# Fitting a minibinder to the strands of NapD

How does a small protein hold on to a surface that mixes greasy and charged side chains? The strands of the chaperone NapD, from Rhodocyclales, pose this problem: isoleucine and valine lie near glutamate and arginine, and covering the first kind risks cutting the second off from water.

Target sequence: MNTTASEAISISSLIVGAQPAKAAAVRASLGTLAGVEVHAVTEDGRMIVTVEAASDDATVQAFETIRRLPGVLSAAMVYHRYESDPDGEV

Starting binder, 94 residues: SPLEKQVELYKEAIKRVLIKYKERGIKDFEAVFVLEVDDPEGDEDEPSVFIITVKVEGGEVRVNYEAYGIKNPRLLRLLRELAEEVEEFARALQ

The two are predicted to dock like this:
């Protein structure tokens, strides 16, 4: 069955801080992680990153992995909670 | 300025999540964005937090916000403007 809807997914964003001299290496490391996308890198080494995962638990695991990457100084999660389909409220 | 730069980063981070919702075909949702902000006039004993709630239902967008422990008036104004820009962006995505 080819369906693209109704599956639970977790989409989050993070602001990842790295030493400016290490930002390219951190970006490269982030690029190796499934579901992780770097959208922007500032001059002071901060990066806007999205994480798309199959569950909230997988998102937490990705966050912990990112936080521990060599050269990462900080990872601030922009937390969200979504409601999937409101059509079920009849 | 550092206040403006911080708010711009949060704005882009929120927009990317909303874009991802659209890309995945999620048409009805309630998203709560909790922003722990750096307020130079804030109380060291309390976190400074701004919360933006984006609700989209039937193509209708509603955005609300709450502020806790934010003392700097310029930062608060920038965050309120952020909420307005998020609402405009969410409407444009519909």
């Amino acid at each position: 069955m080819n369906t693209t809807a109704s599956e639970a997914i977790s989409i989050s964003s993070l602001i990842v801080g790295a030493q400016p001299a290490k930002a390219a290496a951190v970006r490269a490391s982030l690029g190796t992680l499934a579901g992780v996308e770097v959208h922007a890198v500032t001059e002071d080494g901060r990066m806007i990153v999205t994480v798309e995962a199959a569950s909230d638990d997988a998102t937490v695991q990705a966050f912990e992995t990112i936080r521990r990457l060599p050269g990462v100084l900080s990872a601030a999660m922009v937390y969200h909670r979504y409601e999937s389909d409101p059509d079920g409220e009849v | 300025s550092p206040l403006e730069k911080q708010v711009e980063l949060y704005k882009e981070a929120i927009k990317r999540v909303l874009i991802k919702y659209k890309e995945r075909g999620i048409k009805d949702f309630e998203a709560v964005f909790v922003l722990e902000v750096d307020d130079p006039e804030g109380d060291e004993d309390e976190p400074s937090v701004f919360i933006i709630t984006v609700k989209v239902e039937g193509g209708e967008v509603r955005v609300n916000y709450e502020a806790y422990g934010i003392k700097n008036p310029r930062l608060l104004r920038l965050l309120r403007e952020l909420a307005e820009e998020v609402e405009e962006f969410a409407r444009a995505l519909q």

All structures and effects on binding here are computed from modelled complexes, not measured. Each design is compared with the parent, the best design up to that point. Substitutions always refer to the binder, and because they come in groups, their individual effects remain uncertain.

## The first helix and the strand beside it

In what direction, if any, do R16M, Y21K and R24K move binding?

Prediction: Upward, and this design becomes the parent. All three lie in the first helix. M16 rests against target H39 as arginine does. K21 touches target H80, giving up the tyrosine's hydrogen bond there and its contacts with I11 and Y82. K24 keeps the salt bridge to target E52 but leaves I9. These contacts do not explain the gain.

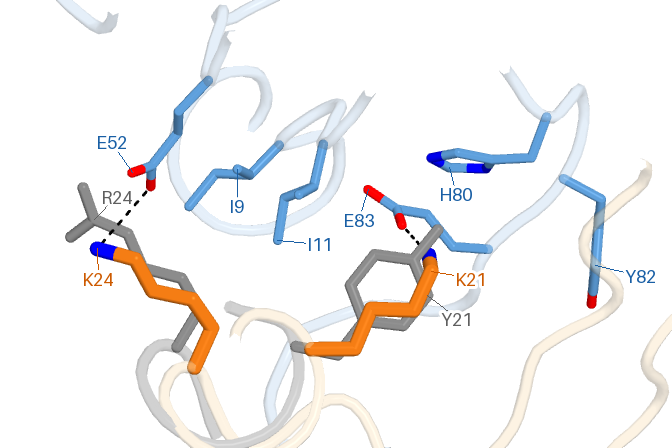
R24K and Y21K near target I9, I11, E52 and H80, with old side chains gray, new ones orange and target residues blue. Dashes in these pictures mark polar contacts in a single prediction; the text counts only contacts that most of the models share.

True or false: Y10F, E12M, L35P and G69Y strengthen binding.

Prediction: True, by a large margin, and all four carry forward. In the helix, F10 keeps target I15 but leaves V78, while M12 replaces a charge against target I48, plausibly a better match for that greasy side chain. Loop residue P35 only grazes target V78, and Y69 makes no steady contact. The binder shifts, bringing its A13 against target I48 and V78, and its A31 against Y79.

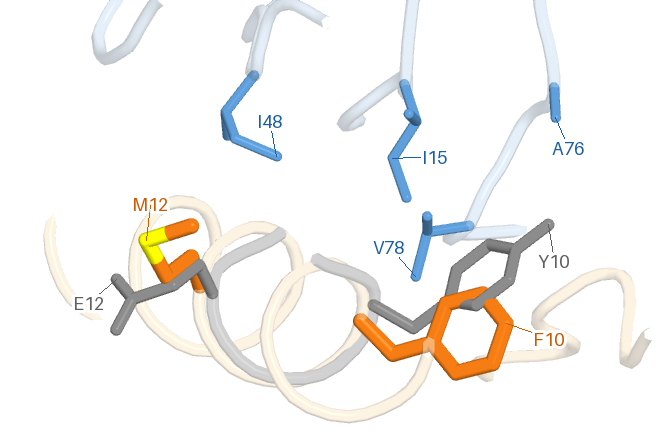
Y10F and E12M with target I15, I48, A76 and V78.

Are K21N, E30R, A31L and V32I bad news for binding?

Prediction: Yes, binding suffers greatly, so the parent stays. On the binder's first strand, R30 gains a backbone hydrogen bond to target R81 and a salt bridge to E83, but sits near R81's like charge. L31 trades target Y79 for H80, while N21 and I32 remain peripheral. The pose shifts, separating binder A13 from target I48 and V78, and binder F33 from Y79. Those losses may outweigh the new bonds.

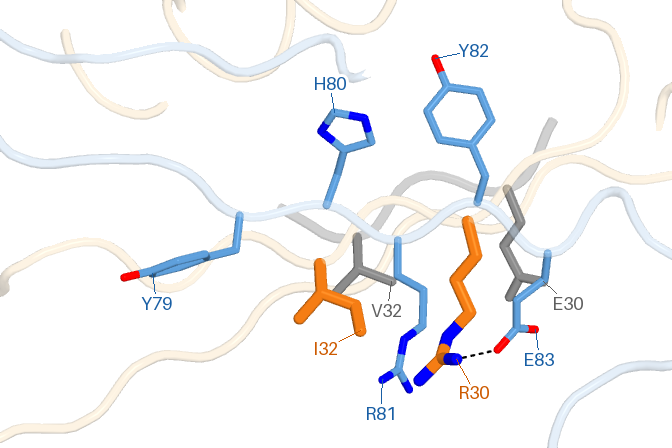
E30R and V32I beside target Y79, H80, R81 and E83.

How does the design with F10Y, I26V and V32A compare with the parent in affinity?

Prediction: It falls short and is set aside. Y10 meets target I15 just as phenylalanine does, and the shorter V26, in a loop, loses a faint touch on target I11. Strand residue A32 gains a backbone hydrogen bond to target H80, and binder K21 settles against I11. The contacts give no clear reason for the decline.

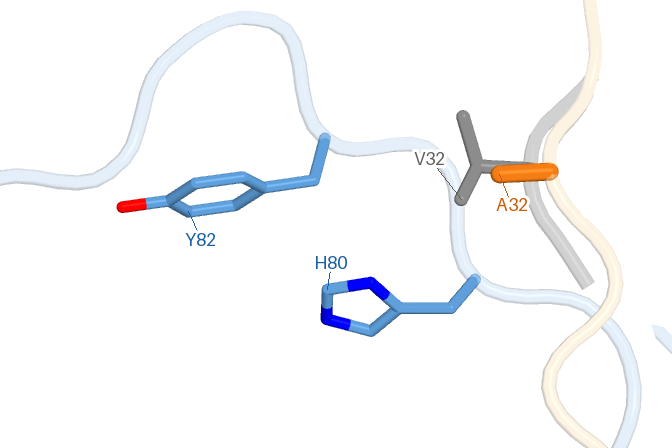
V32A near target H80 and Y82.

Do A13F, K20R and F33W make the binder stickier?

Prediction: No, far less sticky, with no reliable placement on the target. In the parent, A13 hydrogen-bonds through its backbone to target S13 and nestles against I48 and V78, where a phenyl ring may not fit. The other substitutions enlarge K20, which pairs with target E37, and F33, which covers V78 and Y79. The parent is kept.

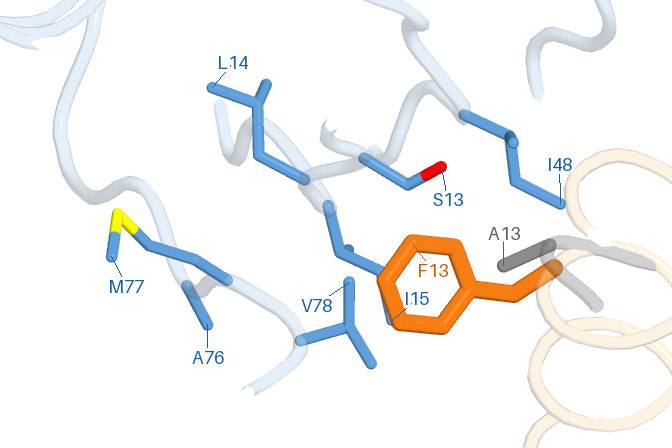
A13F among target S13, I15, I48 and V78.

Is binding worse or better with F10Q, I14M, K20L and K21S?

Prediction: Much worse, and none is retained. Along the helix, Q10 still reaches target I15, while M14 and S21 only brush the surface. L20 touches target I11 and T50 but cannot form lysine's salt bridge to E37. The binder shifts, its A13 and A31 lose their side-chain partners, and its E30 approaches the like charge of target E83. Both poorer packing and poorer charge pairing may contribute.

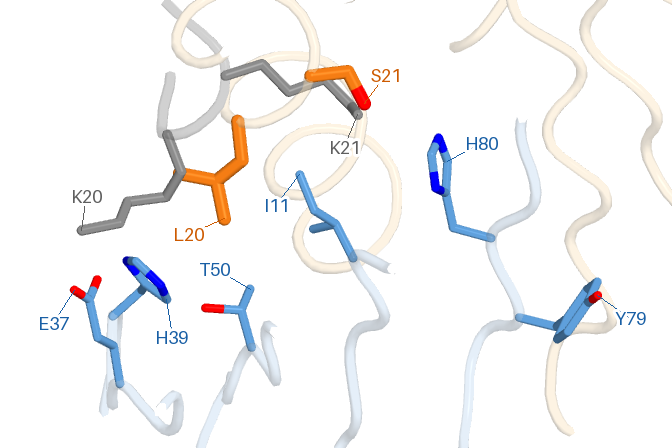
K20L and K21S near target I11, E37, T50 and H80.

## Around target I48 and the binder loop near A76

Which way, if at all, do L9F, E30H and F33Y move binding?

Prediction: Sharply downward, leaving the parent in place. Helix residue F9 keeps leucine's contacts with target I15, R46 and I48 and adds T42. On the strand, H30 makes only glancing contacts and Y33 loses target Y79. Binder A13 leaves target I48, and binder V34 loses its backbone hydrogen bond to V78. The larger side chains may prop the surfaces apart.

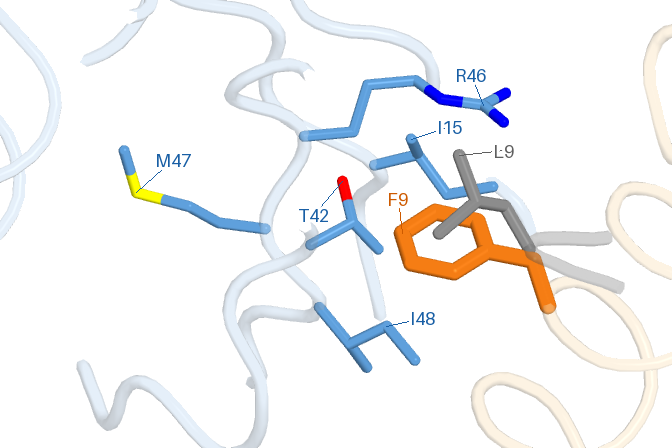
L9F beside target I15, T42, R46 and I48.

True or false: K5L, M12E and P35N improve binding.

Prediction: False; binding weakens and the parent stands. L5, early in the helix, grazes target R46, and loop residue N35 has no steady partner. E12 scarcely reaches target I48, consistent with a hydrophobic side chain suiting this spot better. As the pose shifts, binder E30 gains a backbone hydrogen bond to target Y82, but binder L9, A13 and E36 lose I15, I48 and A76, respectively.

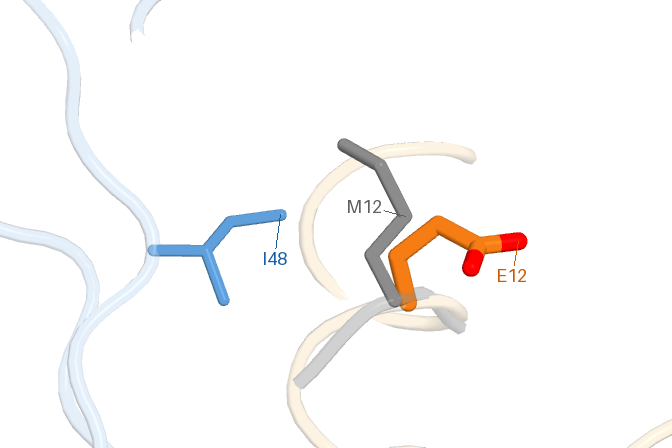
M12E next to target I48.

Do M12L, M16L and E36M spell trouble for binding?

Prediction: Yes, binding suffers, so they are dropped. Each position keeps its target partner: I48 for L12, H39 for L16 and A76 for M36 in the loop. Unbranched methionine may fit the helix positions better than leucine, or the charge at 36 may matter, but the contacts cannot settle this.

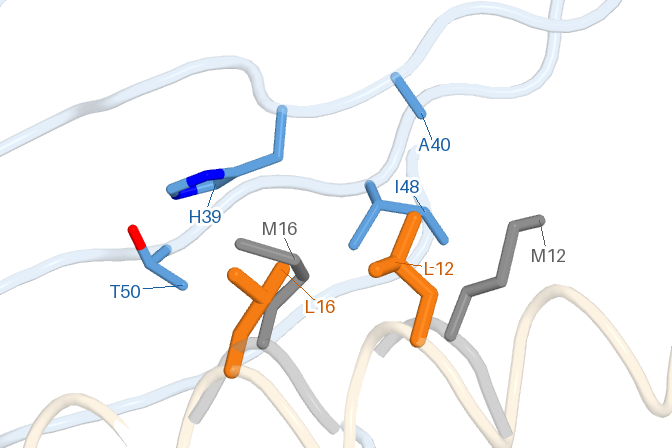
M16L and M12L facing target H39, A40, I48 and T50.

Where does the design with K5R, L9I, A13I and E36Q stand against the parent in affinity?

Prediction: Far below it, with no dependable pose, and it is discarded. The parent's L9 and A13 both meet target I48. Isoleucine branches next to the backbone, so placing it at both could crowd this patch. Q36 also removes a charge beside target A76, while R5 replaces a lysine with no steady contact.

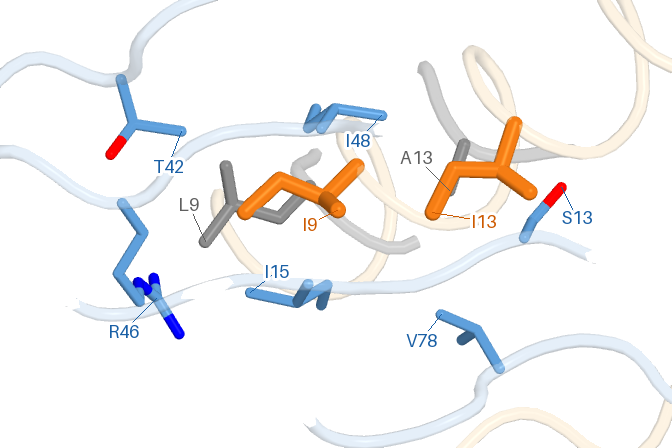
A13I and L9I around target S13, I15, R46 and I48.

Does the binder become stickier with M12T, A13G, M16F and K21R?

Prediction: No, much less sticky; its position is unresolved and the parent stays. T12 and G13 shorten side chains that cover target I48 in the parent, and glycine tends to loosen a helix. F16 replaces the methionine at target H39 with a rigid ring, and R21 alters a marginal contact. Reduced cover of I48 is a plausible cause.

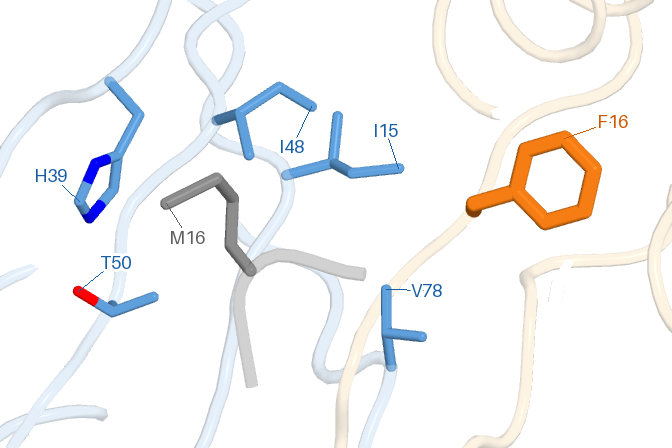
M16F with target I15, H39, I48 and T50, the variant overlaid on the parent's pose.

Do L9F, V17F and E30G leave binding worse or better?

Prediction: Far worse, with no trustworthy complex, so none carries forward. Rings replace the parent's L9, against target I15, R46 and I48, and its V17, against S13. They may be too bulky for this helix face, in keeping with the earlier L9F design. G30 removes no steady contact but could make the strand floppier.

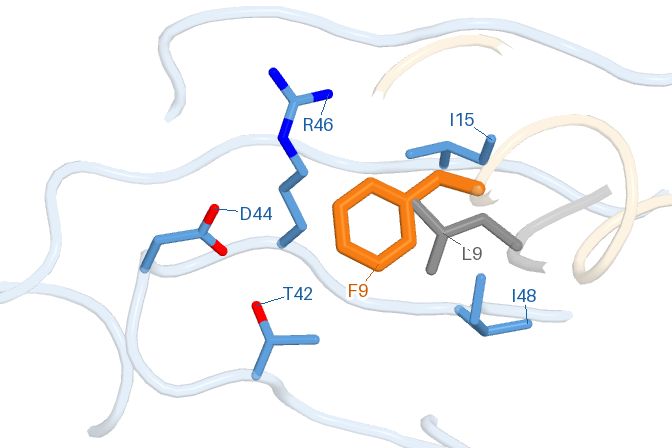
L9F near target I15, T42, D44, R46 and I48.

## The binder's loops and the length of the first helix

In which direction, if either, do I26N, P35A and E36R shift binding?

Prediction: Steeply downward, without a settled pose, and the parent is unchanged. In the parent's loops, I26 skims target I11, P35 skims V78 and E36 rests on A76. Such modest contacts hardly explain so large a loss. Removing proline's rigidity, reversing a charge or making position 26 polar might disturb the binder's own shape.

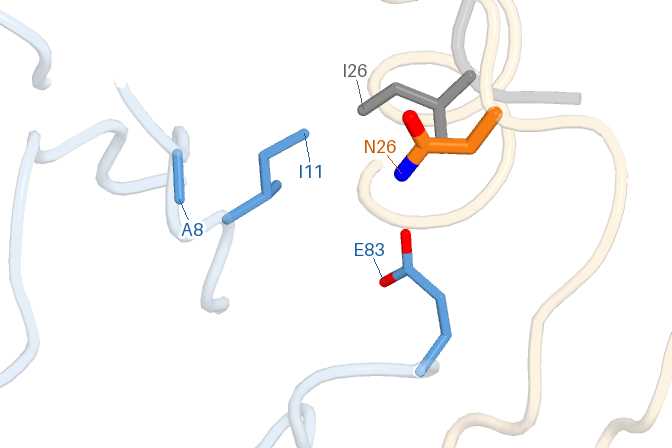
I26N near target A8, I11 and E83.

True or false: M16F, P35S and E36K tighten binding.

Prediction: False; binding gets weaker, and the design is passed over. F16 still meets target H39, but S35 and K36 have no steady contact, so the loop lets go of target A76. Binder F10 also moves from target I15 to V78. The loosened loop may account for part of the decline.

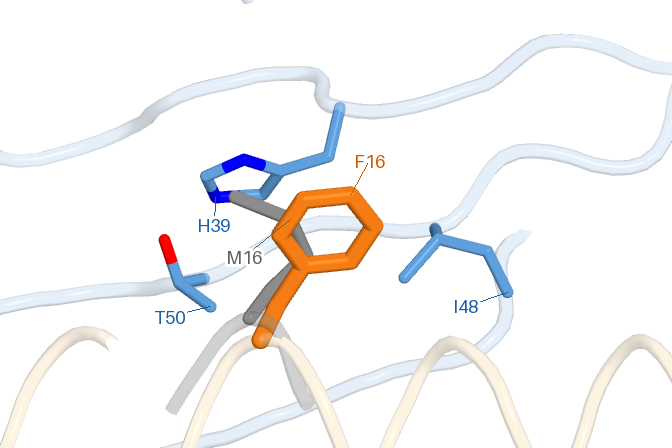
M16F beside target H39, I48 and T50.

Are K5L, K55E and P73E bad news for binding?

Prediction: No, binding rises, and this is the new parent. L5 lies against target R46, where lysine has no steady contact. Leucine can cover arginine's hydrocarbon stem without bringing a like charge. However, K5L also appears in a weaker design alongside M12E and P35N, so any benefit may depend on context. E55 in the second strand and E73 in the second helix make no steady target contact, but could act through overall charge or folding.

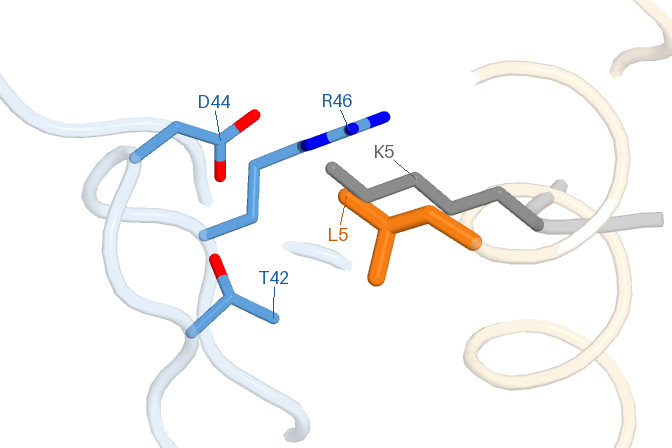
K5L near target T42, D44 and R46.

How does the affinity of the design with M12L, A13S, M16T and K20H compare with the parent's?

Prediction: It falls far short, with no credible pose, and is not kept. In the parent's helix, M12 covers target A40 and I48, A13 meets I48 and V78, and M16 touches H39. Polar S13 and T16 may suit this packing poorly. Histidine, shorter than lysine and mostly neutral, is unlikely to preserve K20's salt bridges to target E37 and E52.

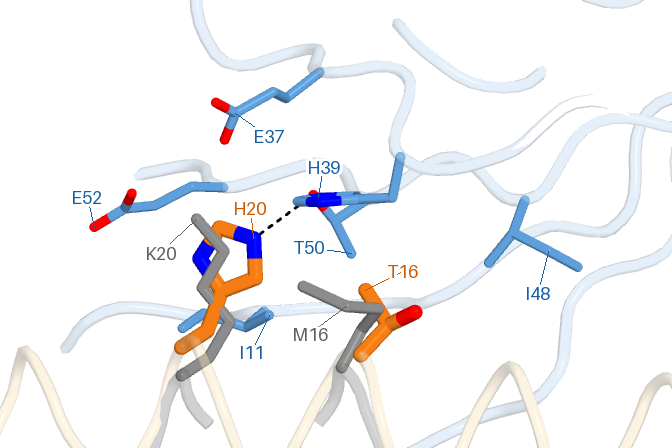
K20H and M16T with target E37, H39, I48 and E52.

## What NapD wants from a binder

The best design overall is the parent made with K5L, K55E and P73E, which also inherits R16M, Y21K, R24K, Y10F, E12M, L35P and G69Y. Its modelled interface is confident, and it is predicted to bind far better than the start.

Final sequence: SPLELQVELFKMAIKMVLIKKKEKGIKDFEAVFVPEVDDPEGDEDEPSVFIITVEVEGGEVRVNYEAYYIKNERLLRLLRELAEEVEEFARALQ

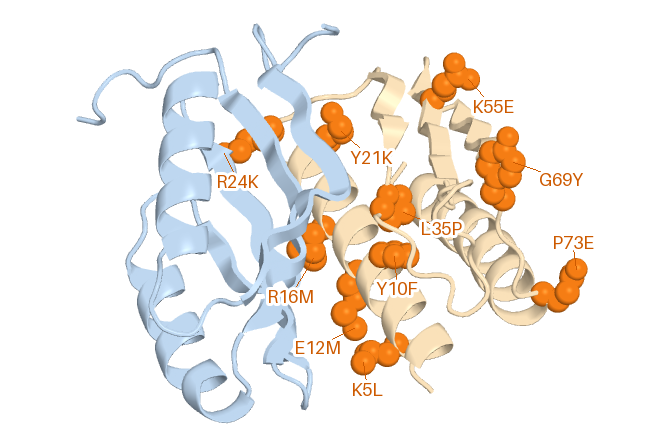
The final complex, with the target pale blue, the binder pale orange and side chains that differ from the start as orange spheres.

The predictions favor a closely fitting hydrophobic helix face. Binder L9, M12 and A13 surround target I48, with F10 on I15, M16 on H39 and L5 on R46. Alanine appears to suit position 13: every design with a larger, smaller or polar residue there loses its pose, though always with other substitutions present.

Further along the helix, the predictions favor lysines facing target acids: K20 with E37 and E52, K24 with E52, and K21 with E83. Binder V17, A31 and F33 meet target Y79, while the backbones of E30 and V34 hydrogen-bond to target R81 and V78. In the loops, the favored design has I26 against target E83 and P86, proline at 35, and E36 against A76.

The predictions lean against rings at binder positions 9 and 17, a charge at 12, anything larger than phenylalanine at 33, and replacing K20 or E36. They also disfavor new contacts at the edge that come at the cost of the fit between binder A13 and target I48.